# Antibody Fv variants against a DNA-binding protein from Pseudomonadota

The target is a DNA-binding protein from Pseudomonadota, possibly a single domain of it.

Target sequence: MQATEHSAETRRAVPEPQQFPPLESVTRPTVDTAAAAYYLNRKPQTCRAWACLENGPLRPIRISGRLAWPVSELRRVLGVA

Starting Fv, numbered sequentially along each chain: VH: EVQLLESGGGLVQPGGSLRLSCAASGFDFEDAIMSWVRQAPGKGLEWVSAINSFVDKIYYADSVKGRFTISRDNSKNTLYLQMNSLRAEDTAVYYCAKATSRGIYWGQGTLVTVSS VL: DIQMTQSPSSLSASVGDRVTITCRASQSISSYLNWYQQKPGKAPKLLIYAASSLQSGVPSRFSGSGSGTDFTLTISSLQPEDFATYYCQQYLSLWVETFGQGTKVEIK

Predicted structure:
Amino acid sequence: MQATEHSAETRRAVPEPQQFPPLESVTRPTVDTAAAAYYLNRKPQTCRAWACLENGPLRPIRISGRLAWPVSELRRVLGVA
Amino acid sequence: EVQLLESGGGLVQPGGSLRLSCAASGFDFEDAIMSWVRQAPGKGLEWVSAINSFVDKIYYADSVKGRFTISRDNSKNTLYLQMNSLRAEDTAVYYCAKATSRGIYWGQGTLVTVSS
Amino acid sequence: DIQMTQSPSSLSASVGDRVTITCRASQSISSYLNWYQQKPGKAPKLLIYAASSLQSGVPSRFSGSGSGTDFTLTISSLQPEDFATYYCQQYLSLWVETFGQGTKVEIK
């Protein structure tokens, strides 16, 4: 792939980390499963399993058929109110 | 179904040691906030210690700091409380607890009596 | 640290009475407040979670209200099985003083 050479010098062989804002700066009431998993340092499938089994430390809600994770619950679990 | 079963309580002399265990089932133990809560005879509920696996932090009440150690073994789904330098005021029923979206789930408790 | 102050520490009431117990947090806990019932020799039983949500299997005579710092548990018509000690508990932060000191409800 010819495009890889252009990006190598700016990255120094380390990819840019995933871009989620600090949790304390999030103003919306919910985030998606990818963001929730990022903040909890867990895999998205772990969060989806909690939604299915209802045995986890927090519970998502559904908005238009998609899982939405309340930011207040994430702050509570992480101890960063 | 979440289940928490405490064991290891008993009679011990002041200055002695005990280790409490809490066998857990019905959830992924490594993905939990676990705690110990105690209740002295005829008294209210007192939080003792917690371990939060999401931020890798352990917390103790001032009354037990330096004497008690909370730990867990994820391969055995077991929470522990190592209690050293026991005092009469540590006499209580000790409950294992799990944080949930609805607060906490309680175990059945195990009695620790510290007496000469 | 979040301090929970519960009032009264005890009360006497008759079957059929309306009973009100209050709980105050030293700082806002939003609606992260539980109410428990405890009978002698038993573990605490969850009655109300999230300040006002009734736990499954709990009679509808129990209700909770409040948010922020001031919370109330109400028993609309006291029954013989309701004579017990009641505790509030904040669960916004689980690693500091999380419980009120309890309210004992006794038969008059």
């Amino acid at each position: 792939m010819q495009a890889t050479e252009h990006s190598a010098e700016t990255r120094r062989a380390v990819p840019e980390p995933q871009q989620f804002p600090p949790l304390e700066s999030v103003t919306r009431p919910t985030v998606d499963t990818a963001a929730a998993a990022y903040y909890l340092n867990r895999k998205p499938q772990t969060c989806r399993a909690w939604a299915c089994l209802e045995n986890g430390p927090l519970r998502p809600i559904r908005i238009s058929g998609r899982l939405a994770w309340p930011v207040s619950e994430l702050r509570r679990v992480l101890g960063v109110a | 179904e979440v289940q928490l079963l405490e064991s290891g309580g008993g009679l011990v002399q002041p200055g002695g040691s005990l280790r409490l265990s809490c066998a857990a089932s019905g959830f992924d133990f490594e993905d939990a906030i676990m705690s110990w809560v105690r209740q002295a005879p005829g008294k209210g509920l007192e939080w003792v210690s917690a371990i939060n696996s999401f931020v890798d932090k352990i917390y103790y009440a001032d009354s037990v700091k330096g004497r008690f150690t909370i730990s867990r073994d994820n391969s055995k789904n077991t929470l522990y409380l190592q209690m050293n330098s026991l005092r009469a005021e540590d006499t209580a029923v000790y409950y294992c607890a799990k944080a949930t979206s609805r607060g906490i789930y309680w175990g059945q408790g195990t009695l620790v009596t510290v007496s000469s | 640290d979040i301090q929970m102050t519960q009032s009264p520490s005890s009360l006497s009431a008759s079957v059929g009475d309306r009973v009100t117990i209050t709980c105050r947090a030293s700082q806002s806990i939003s609606s992260y407040l539980n109410w428990y019932q405890q009978k002698p020799g038993k573990a605490p039983k969850l009655l109300i979670y999230a300040a006002s949500s009734l736990q499954s299997g709990v009679p509808s005579r129990f209700s909770g209200s409040g948010s922020g710092t001031d919370f109330t548990l109400t028993i609309s018509s006291l029954q013989p099985e309701d004579f017990a000690t009641y505790y509030c508990q904040q669960y916004l932060s689980l690693w500091v003083e999380t419980f009120g000191q309890g309210t004992k409800v006794e038969i008059k």

All structures and binding outcomes here are computational predictions, and none has been measured.

## 1. Heavy Ser101 to aspartate

The first variant has aspartate in place of heavy Ser101, a CDR-H3 residue that rests against target Leu58. Computed binding falls far below that of the starting design, which remains the reference for comparison. The variant cannot be placed reliably on the target, so its contacts are unknown. A plausible reason is the cost of stripping water from a carboxylate beside a nonpolar leucine.

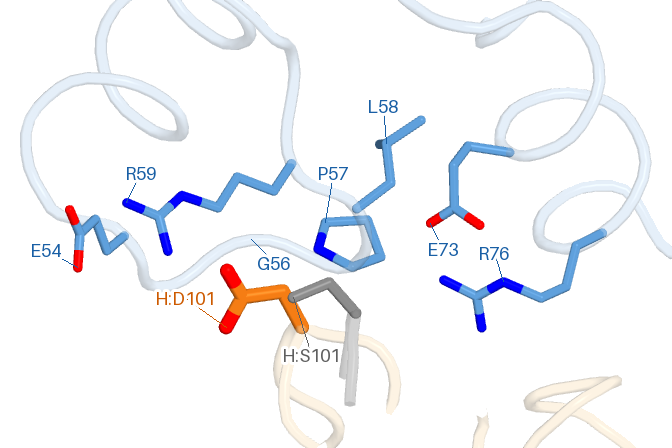
Aspartate in place of heavy Ser101, with the old side chain gray, the new one orange and target residues, including Pro57, Leu58 and Arg59, blue. In every panel, a dashed line is a polar contact in that particular model; the text goes by what most predictions agree on, which may be fewer bonds.

## 2. Heavy Val55 to glutamate

In CDR-H2, glutamate stands in place of heavy Val55, which makes a hydrophobic contact with target Leu78. The modelled interaction gets much weaker, and the change is dropped. No dependable binding geometry emerges. Glutamate is longer than valine and charged, so it probably makes a poor partner for this leucine.

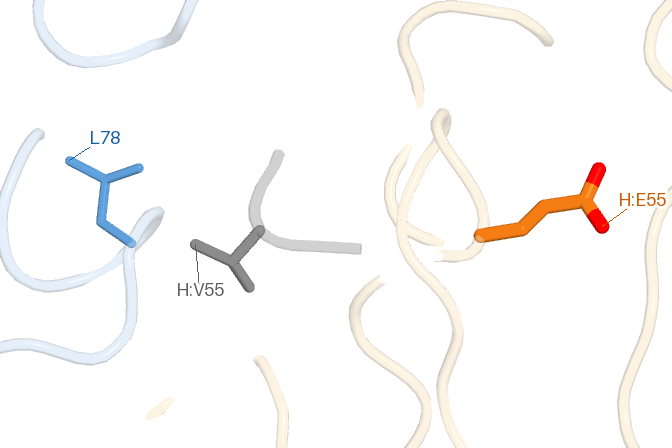
Glutamate in place of heavy Val55 near target Leu78, with the variant overlaid on the earlier design's pose.

## 3. Light Trp95 to arginine

This variant carries arginine in place of light Trp95, whose ring lies against target Gly79 from CDR-L3. The change is predicted to boost binding, and the variant becomes the reference. Arg95 makes no consistent contact with the target, so the contacts do not account for the gain. The tryptophan appears dispensable, and a polar side chain may suit the position better.

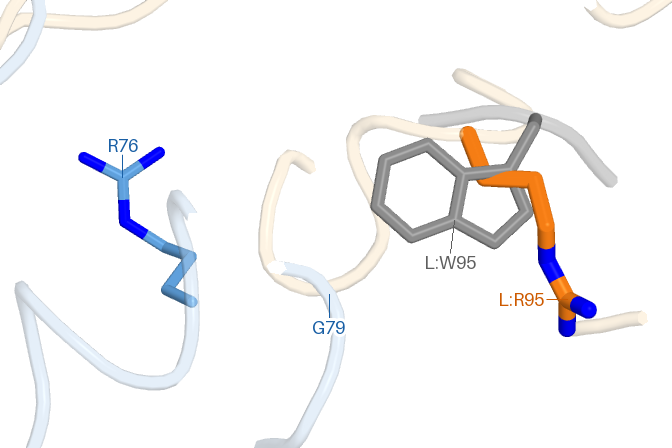
Arginine in place of light Trp95, shown with target Arg76 and Gly79.

## 4. Heavy Phe27 and light Leu92 to isoleucine

Isoleucine is introduced in place of both heavy Phe27 and light Leu92. The phenylalanine, in CDR-H1, leans on target Asn55, while the leucine, in CDR-L3, only grazes target Arg76. By the model, this variant is far less likely to bind, and neither change is kept. Its position on the target is uncertain. Isoleucine branches close to the backbone and could disturb either loop, but the two effects cannot be separated.

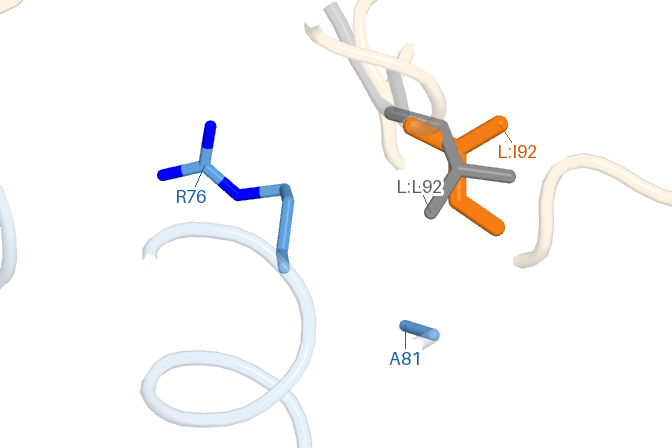
Isoleucine in place of light Leu92, shown with target Arg76 and Ala81.

## 5. Heavy Val55 to threonine and Ser101 to glycine

The heavy chain receives threonine in place of Val55 and glycine in place of Ser101. In the reference, the valine touches target Leu78 and the serine touches target Leu58 and Arg59. Computed binding goes up, and both changes are carried forward.

Heavy Thr55, similar in shape to valine, preserves the Leu78 contact. Heavy Gly101 forms backbone-to-backbone hydrogen bonds with target Gly56 and Pro57. Next door, heavy Arg102 gains a salt bridge to target Glu54, and both it and light Tyr49 settle against target Arg59. Heavy Gly26 and Phe27 lose their contacts with target Asn55. Removing the serine side chain may let CDR-H3 approach the target loop more closely, although the gain belongs to the pair of changes.

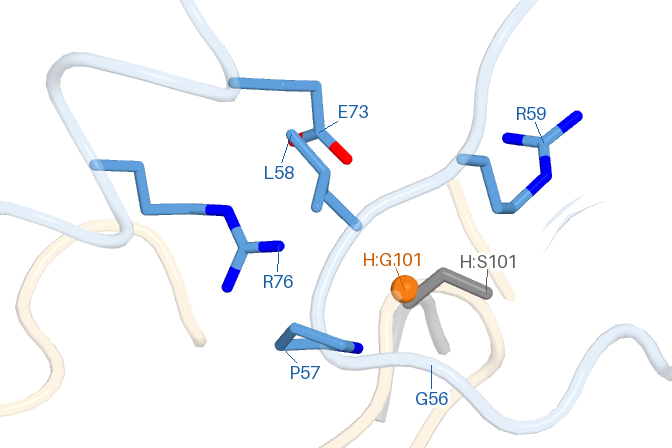
Glycine in place of heavy Ser101, shown with target residues including Gly56, Pro57, Leu58 and Arg59.

## 6. Heavy Glu30 to aspartate and Lys98 to glycine

Here the heavy chain has aspartate in place of Glu30 and glycine in place of Lys98. Glu30, in CDR-H1, hydrogen-bonds through its backbone to target Arg42, and Lys98, in CDR-H3, donates a hydrogen bond to the backbone of target Asn55. The pair is predicted to diminish binding sharply and is discarded. The model finds no convincing arrangement of the complex. Glycine cannot supply the lysine's side-chain bond and may loosen the loop, which makes it the likelier cause, but neither change is tested alone.

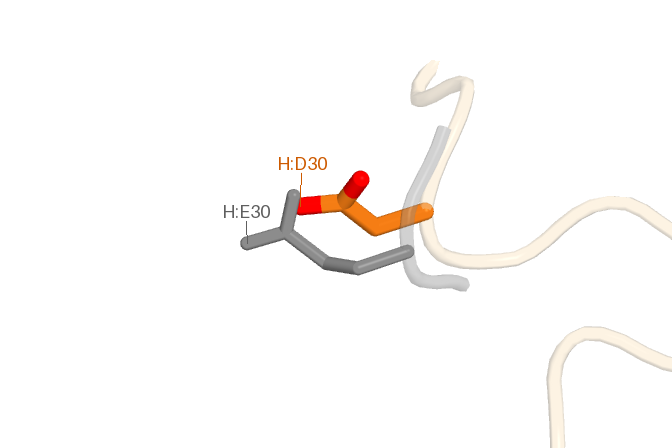
Aspartate in place of heavy Glu30, overlaid on the earlier design's pose, with no target residue near enough to draw.

## 7. Light Tyr91 to aspartate

CDR-L3 takes aspartate in place of light Tyr91, which lies against target Arg76. The modelled interaction gets stronger, making this variant the new reference. Asp91 hydrogen-bonds to Arg76 through its backbone. Heavy Gly26 recovers its bond to target Asn55, while heavy Gly101 loses the one to target Pro57. A negative charge near the arginine is probably favorable, though no salt bridge between them appears in this structure.

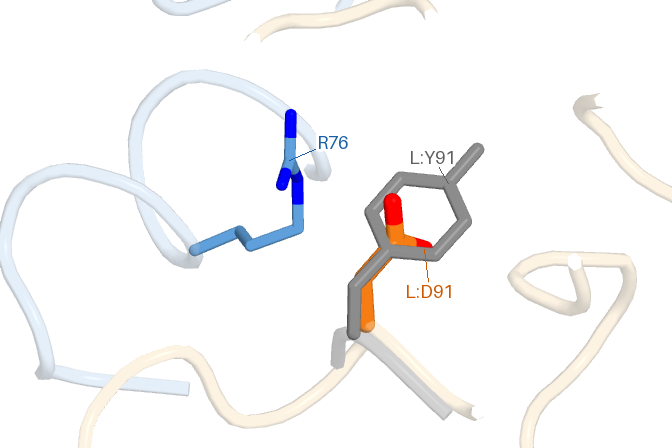
Aspartate in place of light Tyr91, shown with target Arg76.

## 8. Heavy Ala99 to threonine

With threonine in place of heavy Ala99, a CDR-H3 residue that just brushes target Pro57, computed binding is essentially unchanged. The reference keeps its alanine. Thr99 is equally marginal to the interface, suggesting room for a slightly larger side chain but little to gain from it. Light Asp91 does form a salt bridge with target Arg76 in this structure, without an overall benefit.

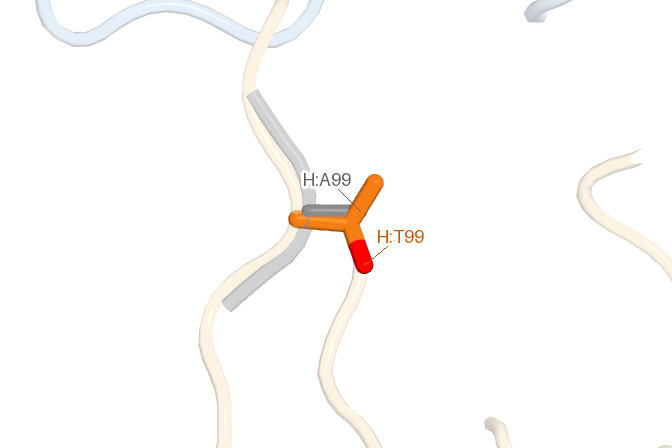
Threonine in place of heavy Ala99, with no target residue close enough to be shown.

## 9. Heavy Glu30 and light Tyr49 to leucine

Leucine appears in place of heavy Glu30, whose backbone bonds to target Arg42, and in place of light Tyr49, a framework residue lying against target Arg59. The variant scores below the reference in predicted binding and is set aside. Both leucines keep those contacts, and heavy Gly101 regains its bond to target Pro57, so no missing contact explains the decline. Leucine may match an arginine less well than an aromatic ring does, or the loss of negative charge near Arg42 may matter.

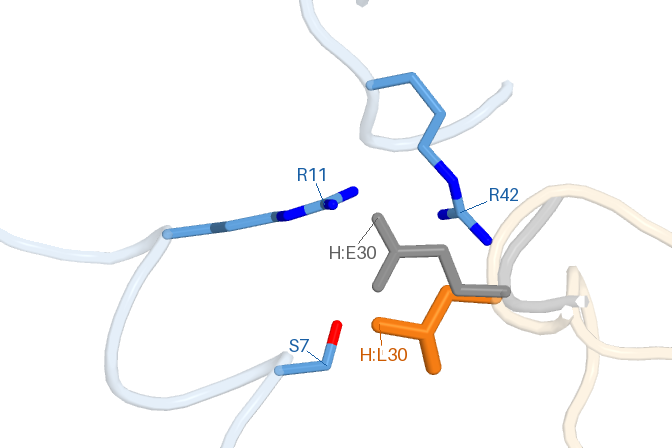
Leucine in place of heavy Glu30, shown with target Ser7, Arg11 and Arg42, with the old binder overlaid on the new pose.

## 10. Heavy Glu30 to valine

The next variant has valine in place of heavy Glu30, altering only this backbone partner of target Arg42. It scores about level with the reference in the model, and glutamate is retained. Val30 makes the same backbone bond, while heavy Gly26 loses its bond to target Asn55. The charge at position 30 thus seems unnecessary. This points toward the changes at heavy Lys98 and light Tyr49 in variants 6 and 9, without proving them responsible.

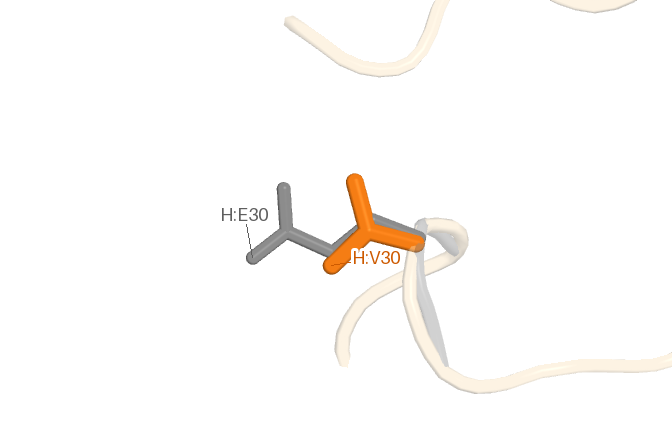
Valine in place of heavy Glu30, with no target residue within drawing range.

## 11. Heavy Phe27 to tyrosine and Ser53 to arginine

This heavy chain carries tyrosine in place of Phe27, now only lightly touching target Asn55, and arginine in place of Ser53, whose backbone in CDR-H2 hydrogen-bonds to target Arg42. Computed binding goes down steeply, and the reference stands. The prediction gives no trustworthy view of the new contacts. A bulky positive side chain beside Arg42 could cause crowding and repulsion. However, both variants that alter Phe27 fare badly, so that position may also contribute.

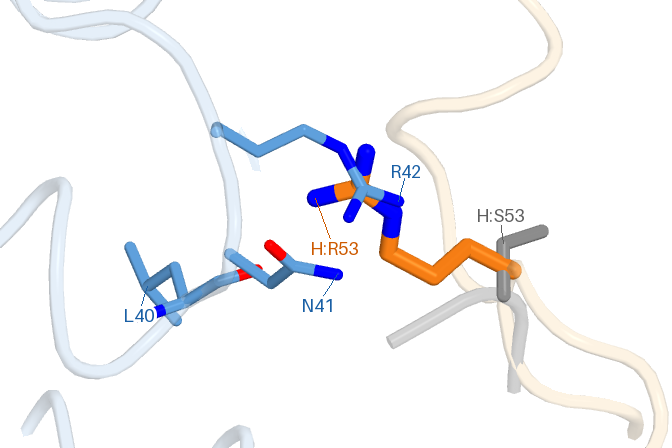
Arginine in place of heavy Ser53, overlaid on the earlier design's pose beside target Leu40, Asn41 and Arg42.

## 12. Heavy Thr55 to alanine

Alanine is tried in place of heavy Thr55, the partner of target Leu78. The model rates this variant much less likely to bind, so threonine stays. No well-defined complex is obtained. Alanine may be too short to cover the leucine. Together with the glutamate result, this suggests that the site prefers an uncharged, branched side chain the size of valine or threonine.

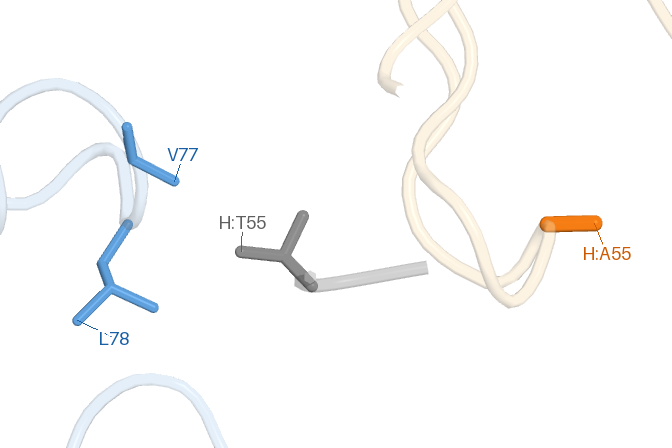
Alanine in place of heavy Thr55, overlaid on the earlier design's pose near target Val77 and Leu78.

## 13. Heavy Phe29 to isoleucine

CDR-H1 receives isoleucine in place of heavy Phe29, which has no persistent contact with the target. Predicted binding rises above that of the reference, and the change is adopted. Ile29 does not engage the target either. Elsewhere, heavy Gly26 loses its bond to target Asn55, heavy Asp31 its contact with target Trp50, and light Tyr32 its bond to target Ser72. The contacts leave the gain unexplained, though an indirect effect on loop shape is possible.

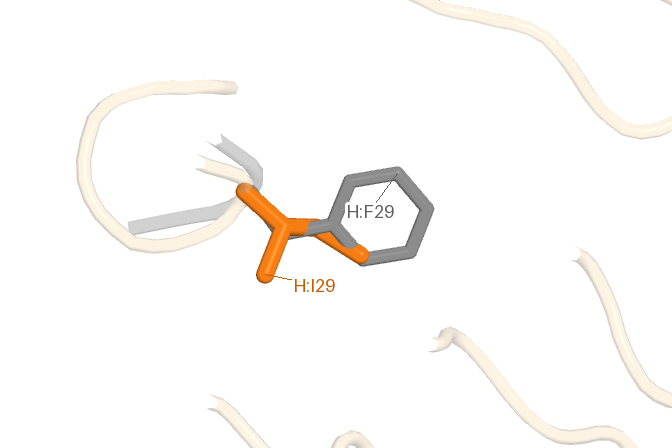
Isoleucine in place of heavy Phe29, with no target residue near enough to appear.

## 14. Heavy Gly26 to isoleucine

This variant has isoleucine in place of heavy Gly26, a CDR-H1 residue now in only glancing contact with target Asn55. The modelled interaction holds about steady, and the change is not carried forward. Ile26 has no lasting target contact, while heavy Ile33 gains one with target Val77. Position 26 appears peripheral, consistent with its hydrogen bond coming and going in earlier variants.

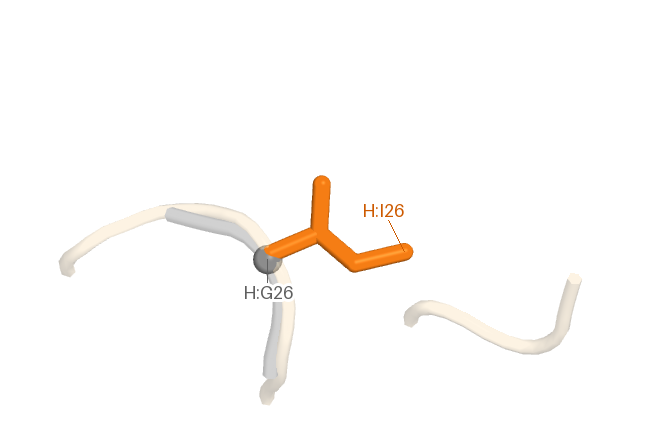
Isoleucine in place of heavy Gly26, with no target residue close enough to draw.

## 15. Heavy Gly101 to leucine

Leucine is introduced in place of heavy Gly101, whose backbone hydrogen-bonds to the backbone of target Gly56 and to target Arg59. The change is predicted to diminish binding, and glycine is kept.

Leu101 lies against target Leu58 and Arg59 instead of making those bonds. Heavy Asp31 regains target Trp50, but heavy Lys98 loses its bond to target Asn55 and light Tyr49 leaves target Arg59. Heavy Arg102 loses its salt bridge to target Glu54 and sits near the like-charged Arg59, as it does in the starting design with serine at 101. A side chain here probably holds CDR-H3 away from the target loop, with aspartate adding the penalty of a buried charge.

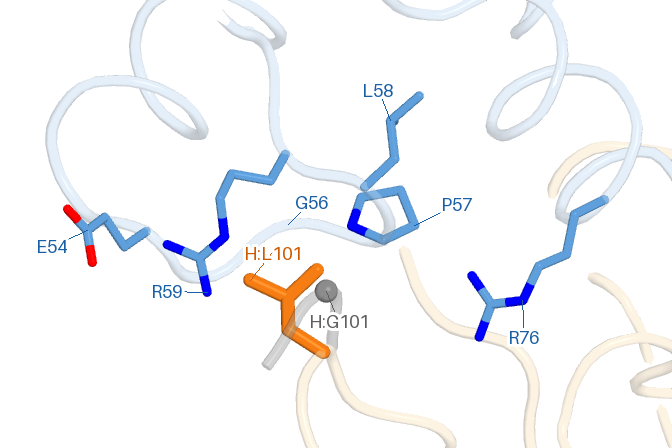
Leucine in place of heavy Gly101, shown with target residues including Glu54, Gly56, Leu58 and Arg59.

## Final design and interface preferences

The best design is variant 13, which combines heavy Ile29, Thr55 and Gly101 with light Asp91 and Arg95. Its computed binding is far above that of the starting design, and its interface is predicted with confidence.

Final sequence: VH: EVQLLESGGGLVQPGGSLRLSCAASGFDIEDAIMSWVRQAPGKGLEWVSAINSFTDKIYYADSVKGRFTISRDNSKNTLYLQMNSLRAEDTAVYYCAKATGRGIYWGQGTLVTVSS VL: DIQMTQSPSSLSASVGDRVTITCRASQSISSYLNWYQQKPGKAPKLLIYAASSLQSGVPSRFSGSGSGTDFTLTISSLQPEDFATYYCQQDLSLRVETFGQGTKVEIK

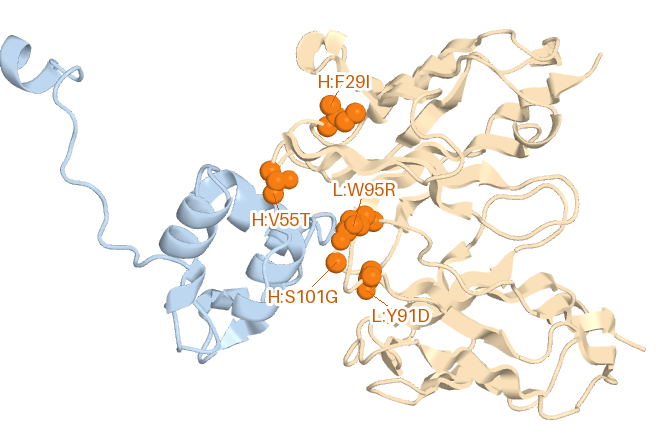
The whole final complex, with the target pale blue, the binder pale orange and side chains that differ from the start as orange spheres.

The predictions favor nonpolar contact in CDR-H2. Heavy Phe54, never varied here, lies against target Leu40, Arg42, Trp50, Pro57 and Val77. Heavy Asn52 bonds to the Val77 backbone, and threonine or valine at heavy 55 covers target Leu78.

Along the target loop from Glu54 to Arg59, the model favors glycine at heavy 101 for close backbone bonding. It is accompanied by heavy Lys98 bonding to Asn55, heavy Arg102 pairing with Glu54 and light Tyr49 resting on Arg59.

Acidic residues and backbone groups meet the target's other arginines. Heavy Asp31 and the backbones of heavy 30 and 53 engage Arg42, while light Asp91 meets Arg76 alongside light Tyr32, which also bonds to target Glu73. Heavy Ile29 and light Arg95 are favored without steady target contacts, and heavy 26, 30 and 99 each tolerate a substitution without benefit.

The predictions argue against aspartate or leucine at heavy 101 and against glutamate or alanine at heavy 55. Replacing heavy Phe27, Ser53 or Lys98, or light Tyr49 or Leu92, also looks risky, although that evidence comes only from paired changes.